Tuning a nanobody against a bacterial carboxyltransferase domain-containing protein

Target sequence: MDSVKFLLTGDTSVSVEFGNEISTAINAKIRAFNIALQGSGIKGIVETVPSYRALMVHYDPAVIRYEKLVEQMQGLMGDLDKIEIPPSDVLEIPVLYGGEEGPDLEFVAKHNNKTPEEVIKIHSSTEYLIYMLGFTPGFTYLGGMSKEIATPRLQSPRVKIPGGSVGIAGEQTGVYPIDSPGGWQLIGLTPVKMYDPNRAVPILPEAGQYIKFRPIDRKEFEQIQKQVEAGAYECRRYPKKEEQK

Starting nanobody: QVQLVESGGGLVQAGGSLRLSCAVSGRTDSIAVEGWFRQAPGKEREFVATIDDFFLKTLYADSVKGRFTISRDTAKNMVFLQMNSLKIEDTALYYCAVAKIPYYELVRYESGYDYWGQGTQVTVSS

Predicted complex (target, then binder):
């Protein structure tokens, strides 16, 4: 760990900073540190919240003071490389690309000198890291989208984007979990609810998991939509494979 | 690099209005969050308002909620702060700031932002 920083945030939390970029290496360090904290026995930690660059550590100042907490956390840094991290789940999300459900797909394709089919292939071939959750329930920040399909935001945002819409903005992609205004280029729609307050587990994705998009046709979209409305649809999940040496 | 230049500050009577502008230039294609902060003399820089690019959702400091409005013009790469019903306590140097990757827990804090302007002075007189 070359340059871990500790930043006091508010009255009762510390941001433990591992870098400032979307990186699987940084994400692995954050996950390893979170495991080390859970095994450490440090009293006063209330919860931890991972992001793309940091682990936010919420603590009870009546149990442990900031300076002591930081000292104890610094003591954990030397062995992070030795911590085994279990494989993350990949959550497969079905997407109907193009048409009324992805009205900007042809613009994204033209902007990048590609066909719509090439955009779909590139977009759906990546297992995207969920490097943190957004402010809106069920919104995920995804890492790893190919620059070959990067496209600027709309100049004039839409007043209403349907929940489940899949979009591109700059080098990022994501799913709108609810109906909202927004300026992302819309390339498709999932019938899966990323957020449903009536489910036992309302928020489907978790930070540290991966999303992979699976192209579907309208017939399958309608079948899945009926299953989702009936509470009977479960997304396919599988463990993320190691891909590098 | 991203560069930010604030304008629109000045002297205004209490109860009056001002509109601050922030011109954002450079590599702006991935900016995801825009915000305003302010620093009164002898005080720490404090959060005023933020807007995200995904949902266009806004957040405000309690002290300005209902009086200030953040907005942006994506085509012009401009961020605005409309300040109404100004109070003497609003006197400060106002900074715009942006982040390429929104750090959800830190959007109310300086550490959530990557690039900063040099500020524009707002002075509210009685």
């Amino acid at each position: 760990m070359d340059s871990v920083k500790f930043l006091l945030t508010g009255d009762t939390s510390v941001s433990v900073e591992f870098g400032n970029e979307i990186s699987t290496a940084i994400n692995a360090k954050i996950r390893a540190f979170n495991i080390a904290l859970q095994g450490s026995g440090i009293k006063g930690i209330v919860e931890t919240v991972p992001s793309y660059r940091a682990l936010m550590v919420h603590y009870d100042p009546a149990v442990i003071r900031y300076e002591k907490l930081v000292e104890q956390m610094q003591g954990l840094m030397g062995d992070l490389d030795k911590i085994e991290i279990p494989p993350s789940d990949v959550l497969e999300i079905p997407v109907l690309y193009g048409g009324e459900e992805g009205p900007d797909l042809e613009f994204v394709a033209k902007h990048n000198n590609k066909t719509p089919e090439e955009v779909i292939k590139i977009h759906s071939s990546t297992e995207y890291l969920i490097y943190m959750l957004g402010f809106t329930p069920g919104f995920t920040y995804l890492g790893g989208m190919s620059k070959e399909i990067a496209t600027p935001r709309l100049q004039s945002p839409r007043v209403k984007i349907p929940g489940g819409s899949v979009g591109i903005a700059g080098e990022q992609t994501g799913v709108y979990p609810i109906d909202s205004p927004g300026g992302w280029q819309l390339i498709g729609l999932t019938p899966v609810k990323m957020y449903d307050p009536n489910r036992a587990v309302p928020i489907l994705p978790e930070a540290g998991q991966y999303i992979k998009f699976r192209p579907i046709d309208r017939k399958e979209f309608e079948q899945i939509q009926k299953q989702v409305e009936a509470g009977a649809y479960e997304c396919r999940r599988y463990p993320k494979k190691e891909e590098q040496k | 690099q991203v560069q930010l230049v604030e304008s629109g500050g000045g002297l205004v009577q209490a109860g009056g209005s001002l509109r601050l502008s922030c011109a954002v230039s450079g590599r702006t294609d991935s900016i995801a969050v825009e915000g305003w902060f302010r620093q009164a003399p002898g005080k720490e820089r404090e959060f005023v308002a933020t807007i995200d690019d995904f949902f266009l959702k806004t957040l405000y400091a309690d002290s300005v909620k209902g009086r200030f409005t953040i907005s942006r013009d994506t085509a012009k790469n401009m961020v605005f702060l409309q300040m109404n019903s100004l109070k003497i306590e609003d006197t400060a140097l106002y900074y715009c700031a942006v982040a390429k990757i929104p750090y959800y827990e830190l959007v109310r804090y300086e550490s959530g932002y990557d690039y900063w302007g040099q500020g524009t002075q707002v002075t509210v007189s009685s």

The site spans several target strands and loops. The nanobody's CDR2 loop meets a largely hydrophobic patch around target Phe139, Tyr176 and Trp184 and forms a salt bridge with target Arg153. Its CDR3 loop lies across target Ser51, Tyr52, Arg53 and Met56. Numbering is sequential along each chain and follows no antibody scheme. All structures and effects on binding here are computed, not measured.

1. What does D52Y/F55M/Y104S do to the starting nanobody? Predicted binding is improved, and all three mutations are kept. Asp52 has no stable partner, whereas Tyr52 rests against target Phe135, which Ser104 still touches. Met55 retains target Thr136, Tyr176 and Ser180, exchanging Phe139 and Pro177 for Ile178. The new aromatic pairing may explain the gain, but no mutation is tested alone.

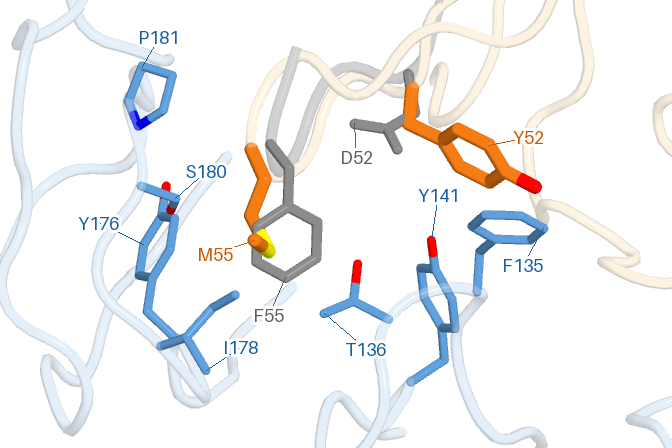
F55M and D52Y near target Phe135, Thr136 and Tyr176, with old side chains gray, new ones orange and target residues blue. Dashes in these pictures mark polar contacts in a single prediction; the description keeps to bonds found in a majority of the models.

2. How does F54M/M55N/S104Y compare with this new design? It is predicted to bind more weakly and is dropped. Met54 keeps the target's aromatic patch and adds a backbone hydrogen bond to target Tyr176, but loses Pro177. Asn55 trades broad packing for a hydrogen bond to target Thr136, while Tyr104 touches target Phe135 as serine does. These contacts do not single out a cause.

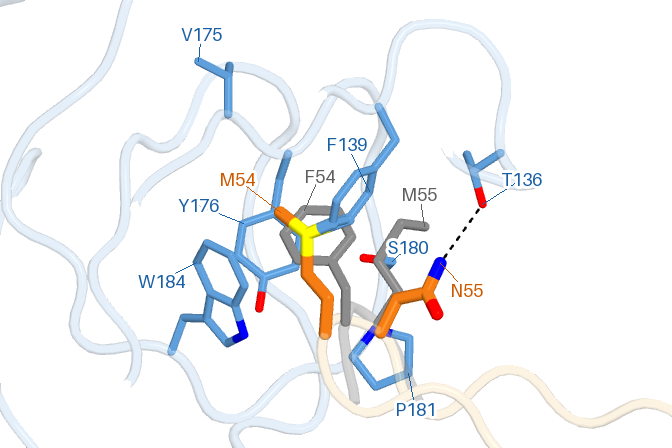
F54M and M55N beside target Thr136, Phe139, Tyr176 and Trp184.

3. What follows from replacing two aromatic residues, in F54L/Y103R? Predicted binding is greatly reduced, and the nanobody cannot be placed reliably. In the best design so far, Phe54 sits among target aromatic rings and Tyr103 lies against target Ser51 and Arg53. Leucine may fill the patch poorly, and arginine may be repelled by target Arg53.

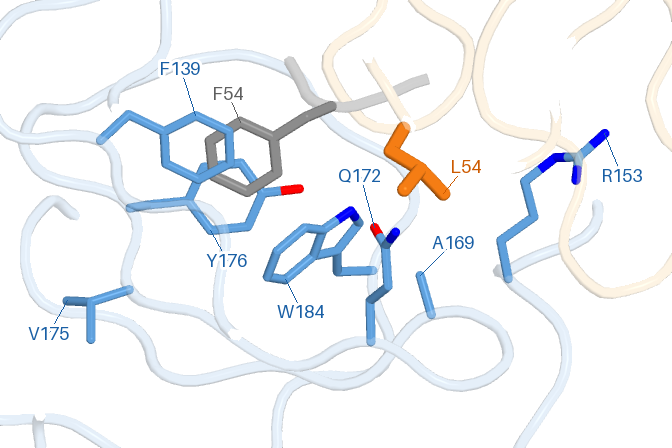
F54L among target Phe139, Tyr176 and Trp184.

4. What about two glycines, F54G/S111G? The pair is predicted to weaken binding sharply, leaving no dependable model of the complex. Gly54 has nothing to replace the ring that meets target Phe139 and Trp184. Ser111 makes a backbone hydrogen bond to target Arg53, which glycine could in principle keep, so the missing ring seems the likelier cost.

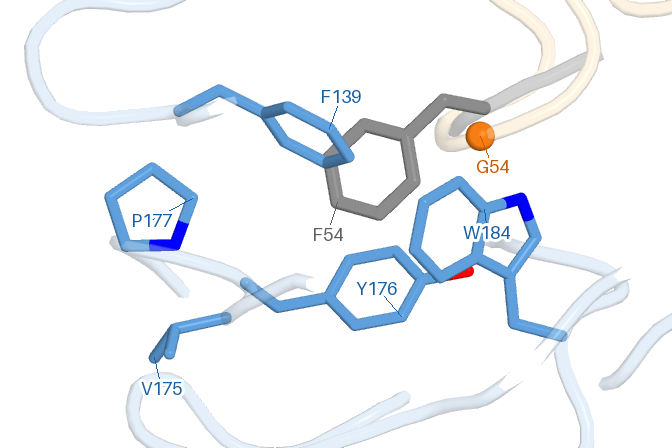
F54G with target Phe139, Tyr176, Pro177 and Trp184.

5. How does the nanobody fare with S30G/L106I/S111L? It is predicted to bind far more weakly, and its position becomes uncertain. Beforehand, Ser30 only grazes target Arg153, Leu106 contacts target Thr9 and Met56, and Ser111 bonds to target Arg53. A looser CDR1, altered branching at 106 or a greasy side chain near charged groups could each contribute.

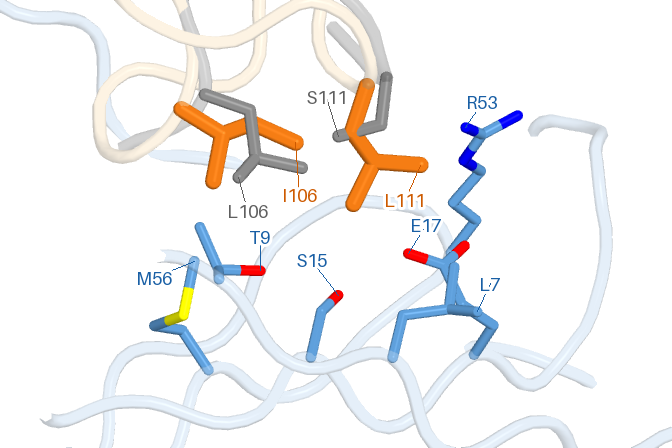
L106I and S111L near target Thr9, Glu17, Arg53 and Met56.

6. What is the effect of Y52F/M55P in CDR2? Predicted binding is again greatly reduced, with no trustworthy structure to inspect. Phenylalanine keeps the ring that meets target Phe135 and loses only a hydroxyl. Proline is the stronger suspect, since it constrains the backbone and removes methionine's reach toward target Tyr176 and Ile178.

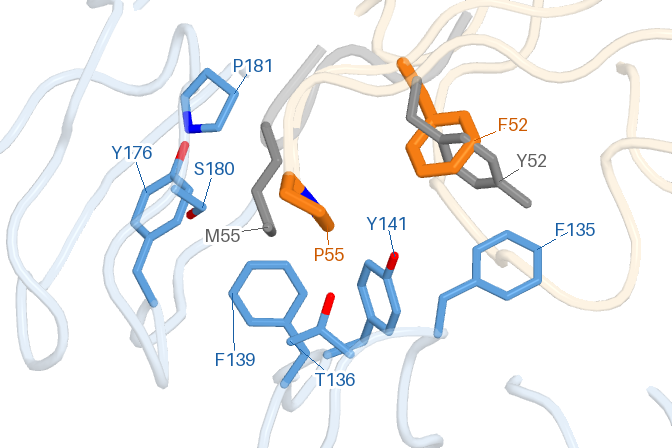
M55P and Y52F beside target Phe135, Thr136 and Tyr176.

7. What happens when Y103D/S111R puts two charges into CDR3? The design is predicted to bind more tightly and becomes the best design so far. Asp103 preserves the hydrogen bond to target Ser51 and touches Met132. Arg111 reaches target Leu7, hydrogen-bonds to Thr9 and forms a salt bridge with Glu17, while nanobody Glu105 gains a hydrogen bond to target His58. Together these plausibly outweigh the new arginine's closeness to positively charged target Arg53.

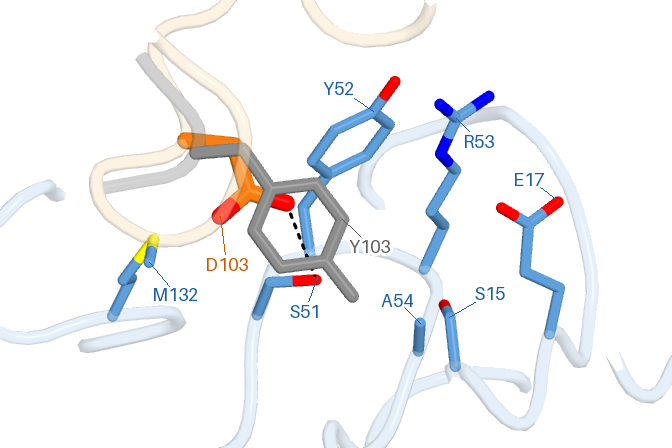
Y103D near target Ser51, Arg53 and Met132.

8. Where does L56R/R111K lead? Predicted binding is reduced by a wide margin, and the new contacts cannot be assigned with confidence. Lysine keeps the charge of Arg111 but may be unable to engage target Thr9 and Glu17 together. Arg56 also puts a charge where leucine makes a nonpolar contact with target Pro157. Either could be responsible.

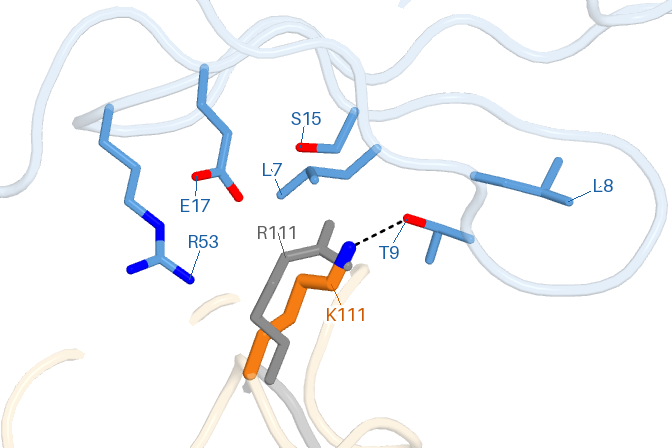
R111K beside target Leu7, Thr9, Glu17 and Arg53.

9. How does A32I/D53N/L56F turn out? It is predicted to weaken binding greatly. Ile32 gains target Tyr141, and Phe56 extends from target Pro157 to Pro181 and Gly182. Neutral Asn53, however, gives up the salt bridge to target Arg153 and the hydrogen bond to Trp184, leaving a backbone bond to Arg153. The added packing apparently cannot replace those polar links, though the bulkier residues may carry costs of their own.

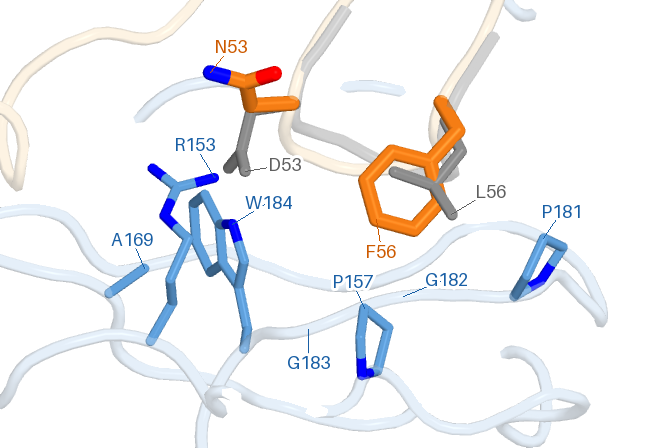
L56F and D53N with target Arg153, Pro157, Pro181 and Trp184.

10. What does F54M/M55N do when Ser104 stays in place? Predicted binding is essentially unchanged, and the pair is not adopted. Met54 adds a backbone hydrogen bond to target Tyr176 and Asn55 bonds to target Thr136, perhaps balancing the packing both give up. This points to S104Y as the liability in trial 2, although CDR3 has changed since then.

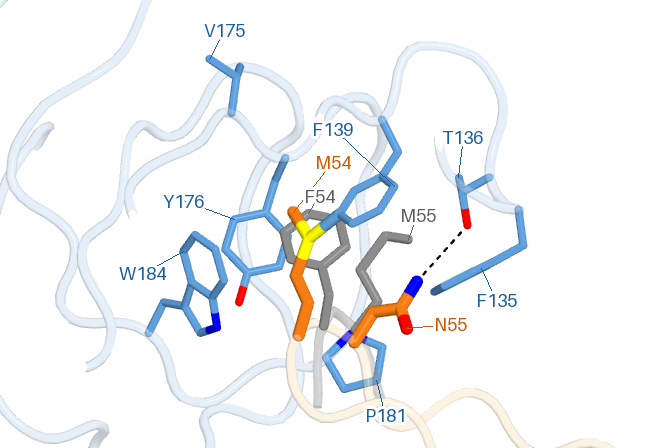
F54M and M55N near target Thr136, Phe139, Tyr176 and Trp184.

11. And if that methionine accompanies a return to tyrosine, in F54M/D103Y? This variant is predicted to bind more weakly. Met54 again loses target Pro177. Tyr103 touches more of the target than aspartate does, including Tyr52 and Arg53, but hydrogen bonds to target Trp184 and His58 disappear elsewhere. Since F54M is tolerated in trial 10, losing the negative charge near target Arg53 is a reasonable explanation.

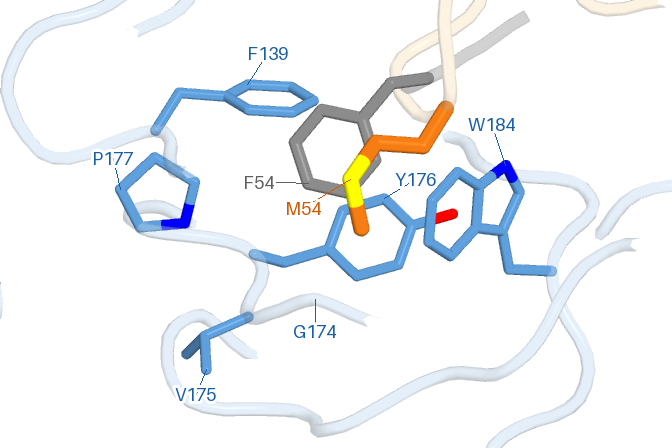
F54M beside target Phe139, Tyr176, Pro177 and Trp184.

12. What comes of D53N/I101S? Predicted binding is strongly reduced. Asn53 still touches target Arg153, but lacks the salt bridge and the bond to target Trp184. Ile101 spans target Ile22, Tyr52 and Tyr131, whereas small, polar serine reaches only Tyr52. A charge pair and hydrophobic contacts vanish together, so both may matter.

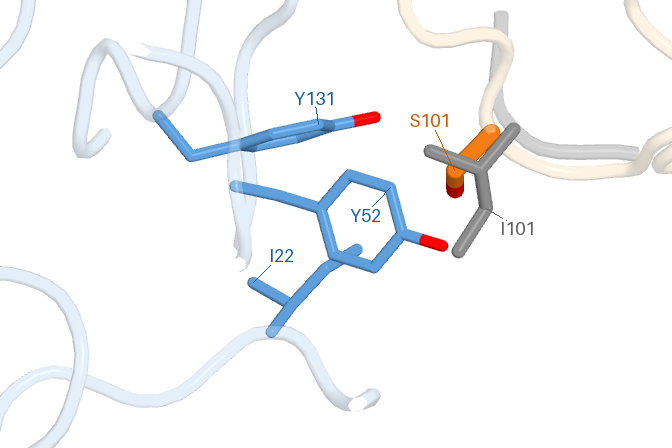
I101S with target Ile22, Tyr52 and Tyr131.

13. How does the design respond to two larger side chains, A32Y/D103E? The mutations are predicted to strengthen binding, and both are carried forward. Ala32 hardly reaches target Gln172, but Tyr32 fits against target Arg153, Ala169, Gln172 and Trp184 and hydrogen-bonds to the backbone of Ala169 and Glu171. Glu103, one carbon longer than aspartate, keeps target Ser51 and forms a salt bridge with Arg53. Each plausibly contributes through its longer reach.

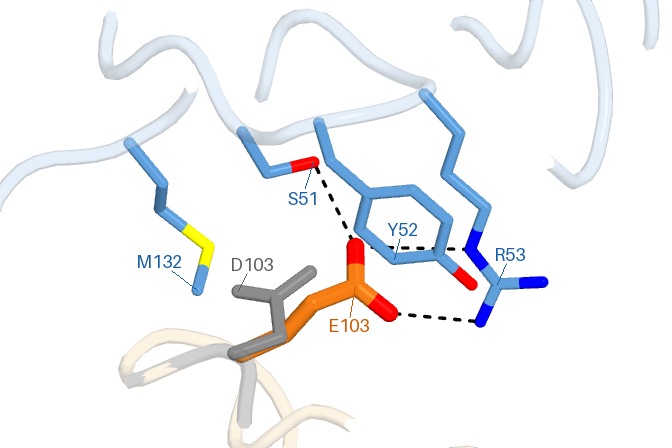
D103E near target Ser51, Tyr52, Arg53 and Met132.

14. What does Y32A/F54M do with Glu103 retained? It is predicted to bind far more weakly than the best design so far. Ala32 loses the tyrosine's packing and hydrogen bonds, and nanobody Asp53 loses its salt bridge to target Arg153. Met54 makes the same contacts as in trial 10, so removing Tyr32 probably accounts for much of the drop.

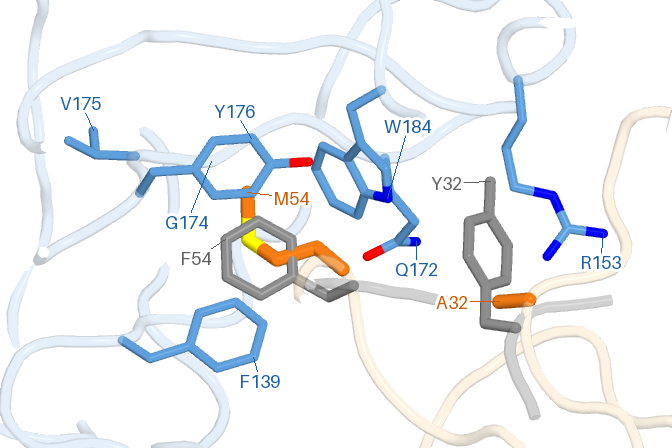
F54M and Y32A among target Phe139, Arg153, Gln172 and Trp184.

15. What is the result of Y52W/R111S? Predicted binding is reduced, and neither mutation is kept. Trp52 meets target Phe135 just as tyrosine does. Ser111 merely brushes target Arg53 and falls short of Leu7, Thr9 and Glu17, which suggests that losing the arginine is the main cost.

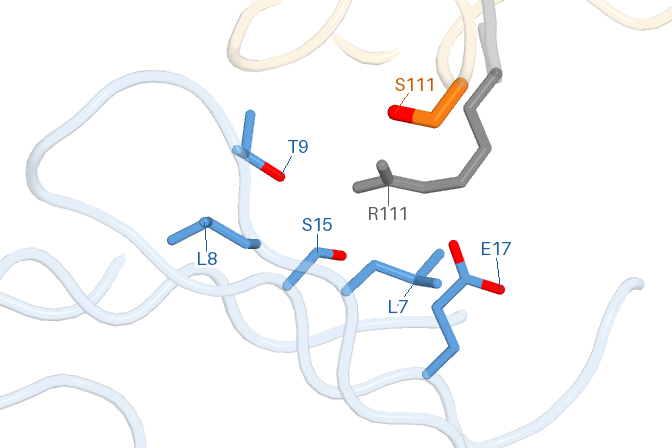
R111S beside target Leu7, Thr9 and Glu17.

The best design overall comes from trial 13. It carries A32Y/D52Y/F55M/Y103E/Y104S/S111R and is predicted to bind far more tightly than the starting nanobody, with a confidently modelled interface.

Final nanobody: QVQLVESGGGLVQAGGSLRLSCAVSGRTDSIYVEGWFRQAPGKEREFVATIYDFMLKTLYADSVKGRFTISRDTAKNMVFLQMNSLKIEDTALYYCAVAKIPESELVRYERGYDYWGQGTQVTVSS

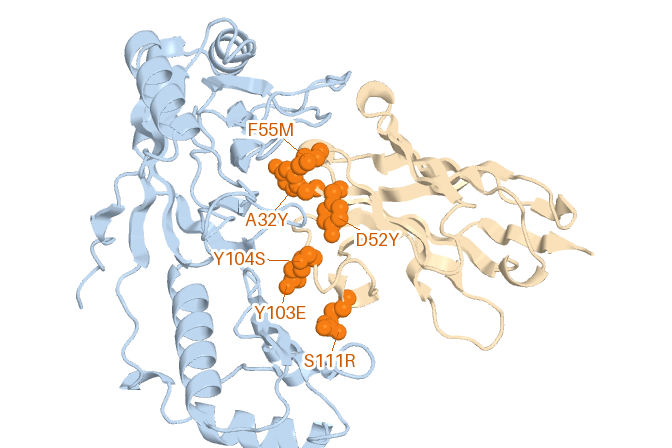
The final complex, with the target pale blue, the nanobody pale orange and side chains that differ from the start as orange spheres.

The predictions favor a binder that combines aromatic packing with well-matched charges, though each preference is inferred from mutations made in groups. In CDR1 and CDR2, they favor Tyr32 against target Arg153 and Trp184, an aromatic residue at 52 against target Phe135, and Asp53 paired with target Arg153. Position 54 calls for a large hydrophobic side chain among target Phe139, Tyr176 and Trp184, with Phe54 and Met55 faring about as well as Met54 and Asn55. In CDR3, they favor hydrophobic Ile101, an acidic residue at 103 beside target Ser51 and Arg53, probably a small residue at 104, and Arg111 reaching target Thr9 and Glu17.

On the binder, the predictions argue against shrinking positions 32 or 101, neutralizing Asp53, replacing Arg111, and placing leucine or glycine at 54, proline at 55 or arginine at 103. Extra packing alone is a poor guide, especially when it comes at the price of a salt bridge.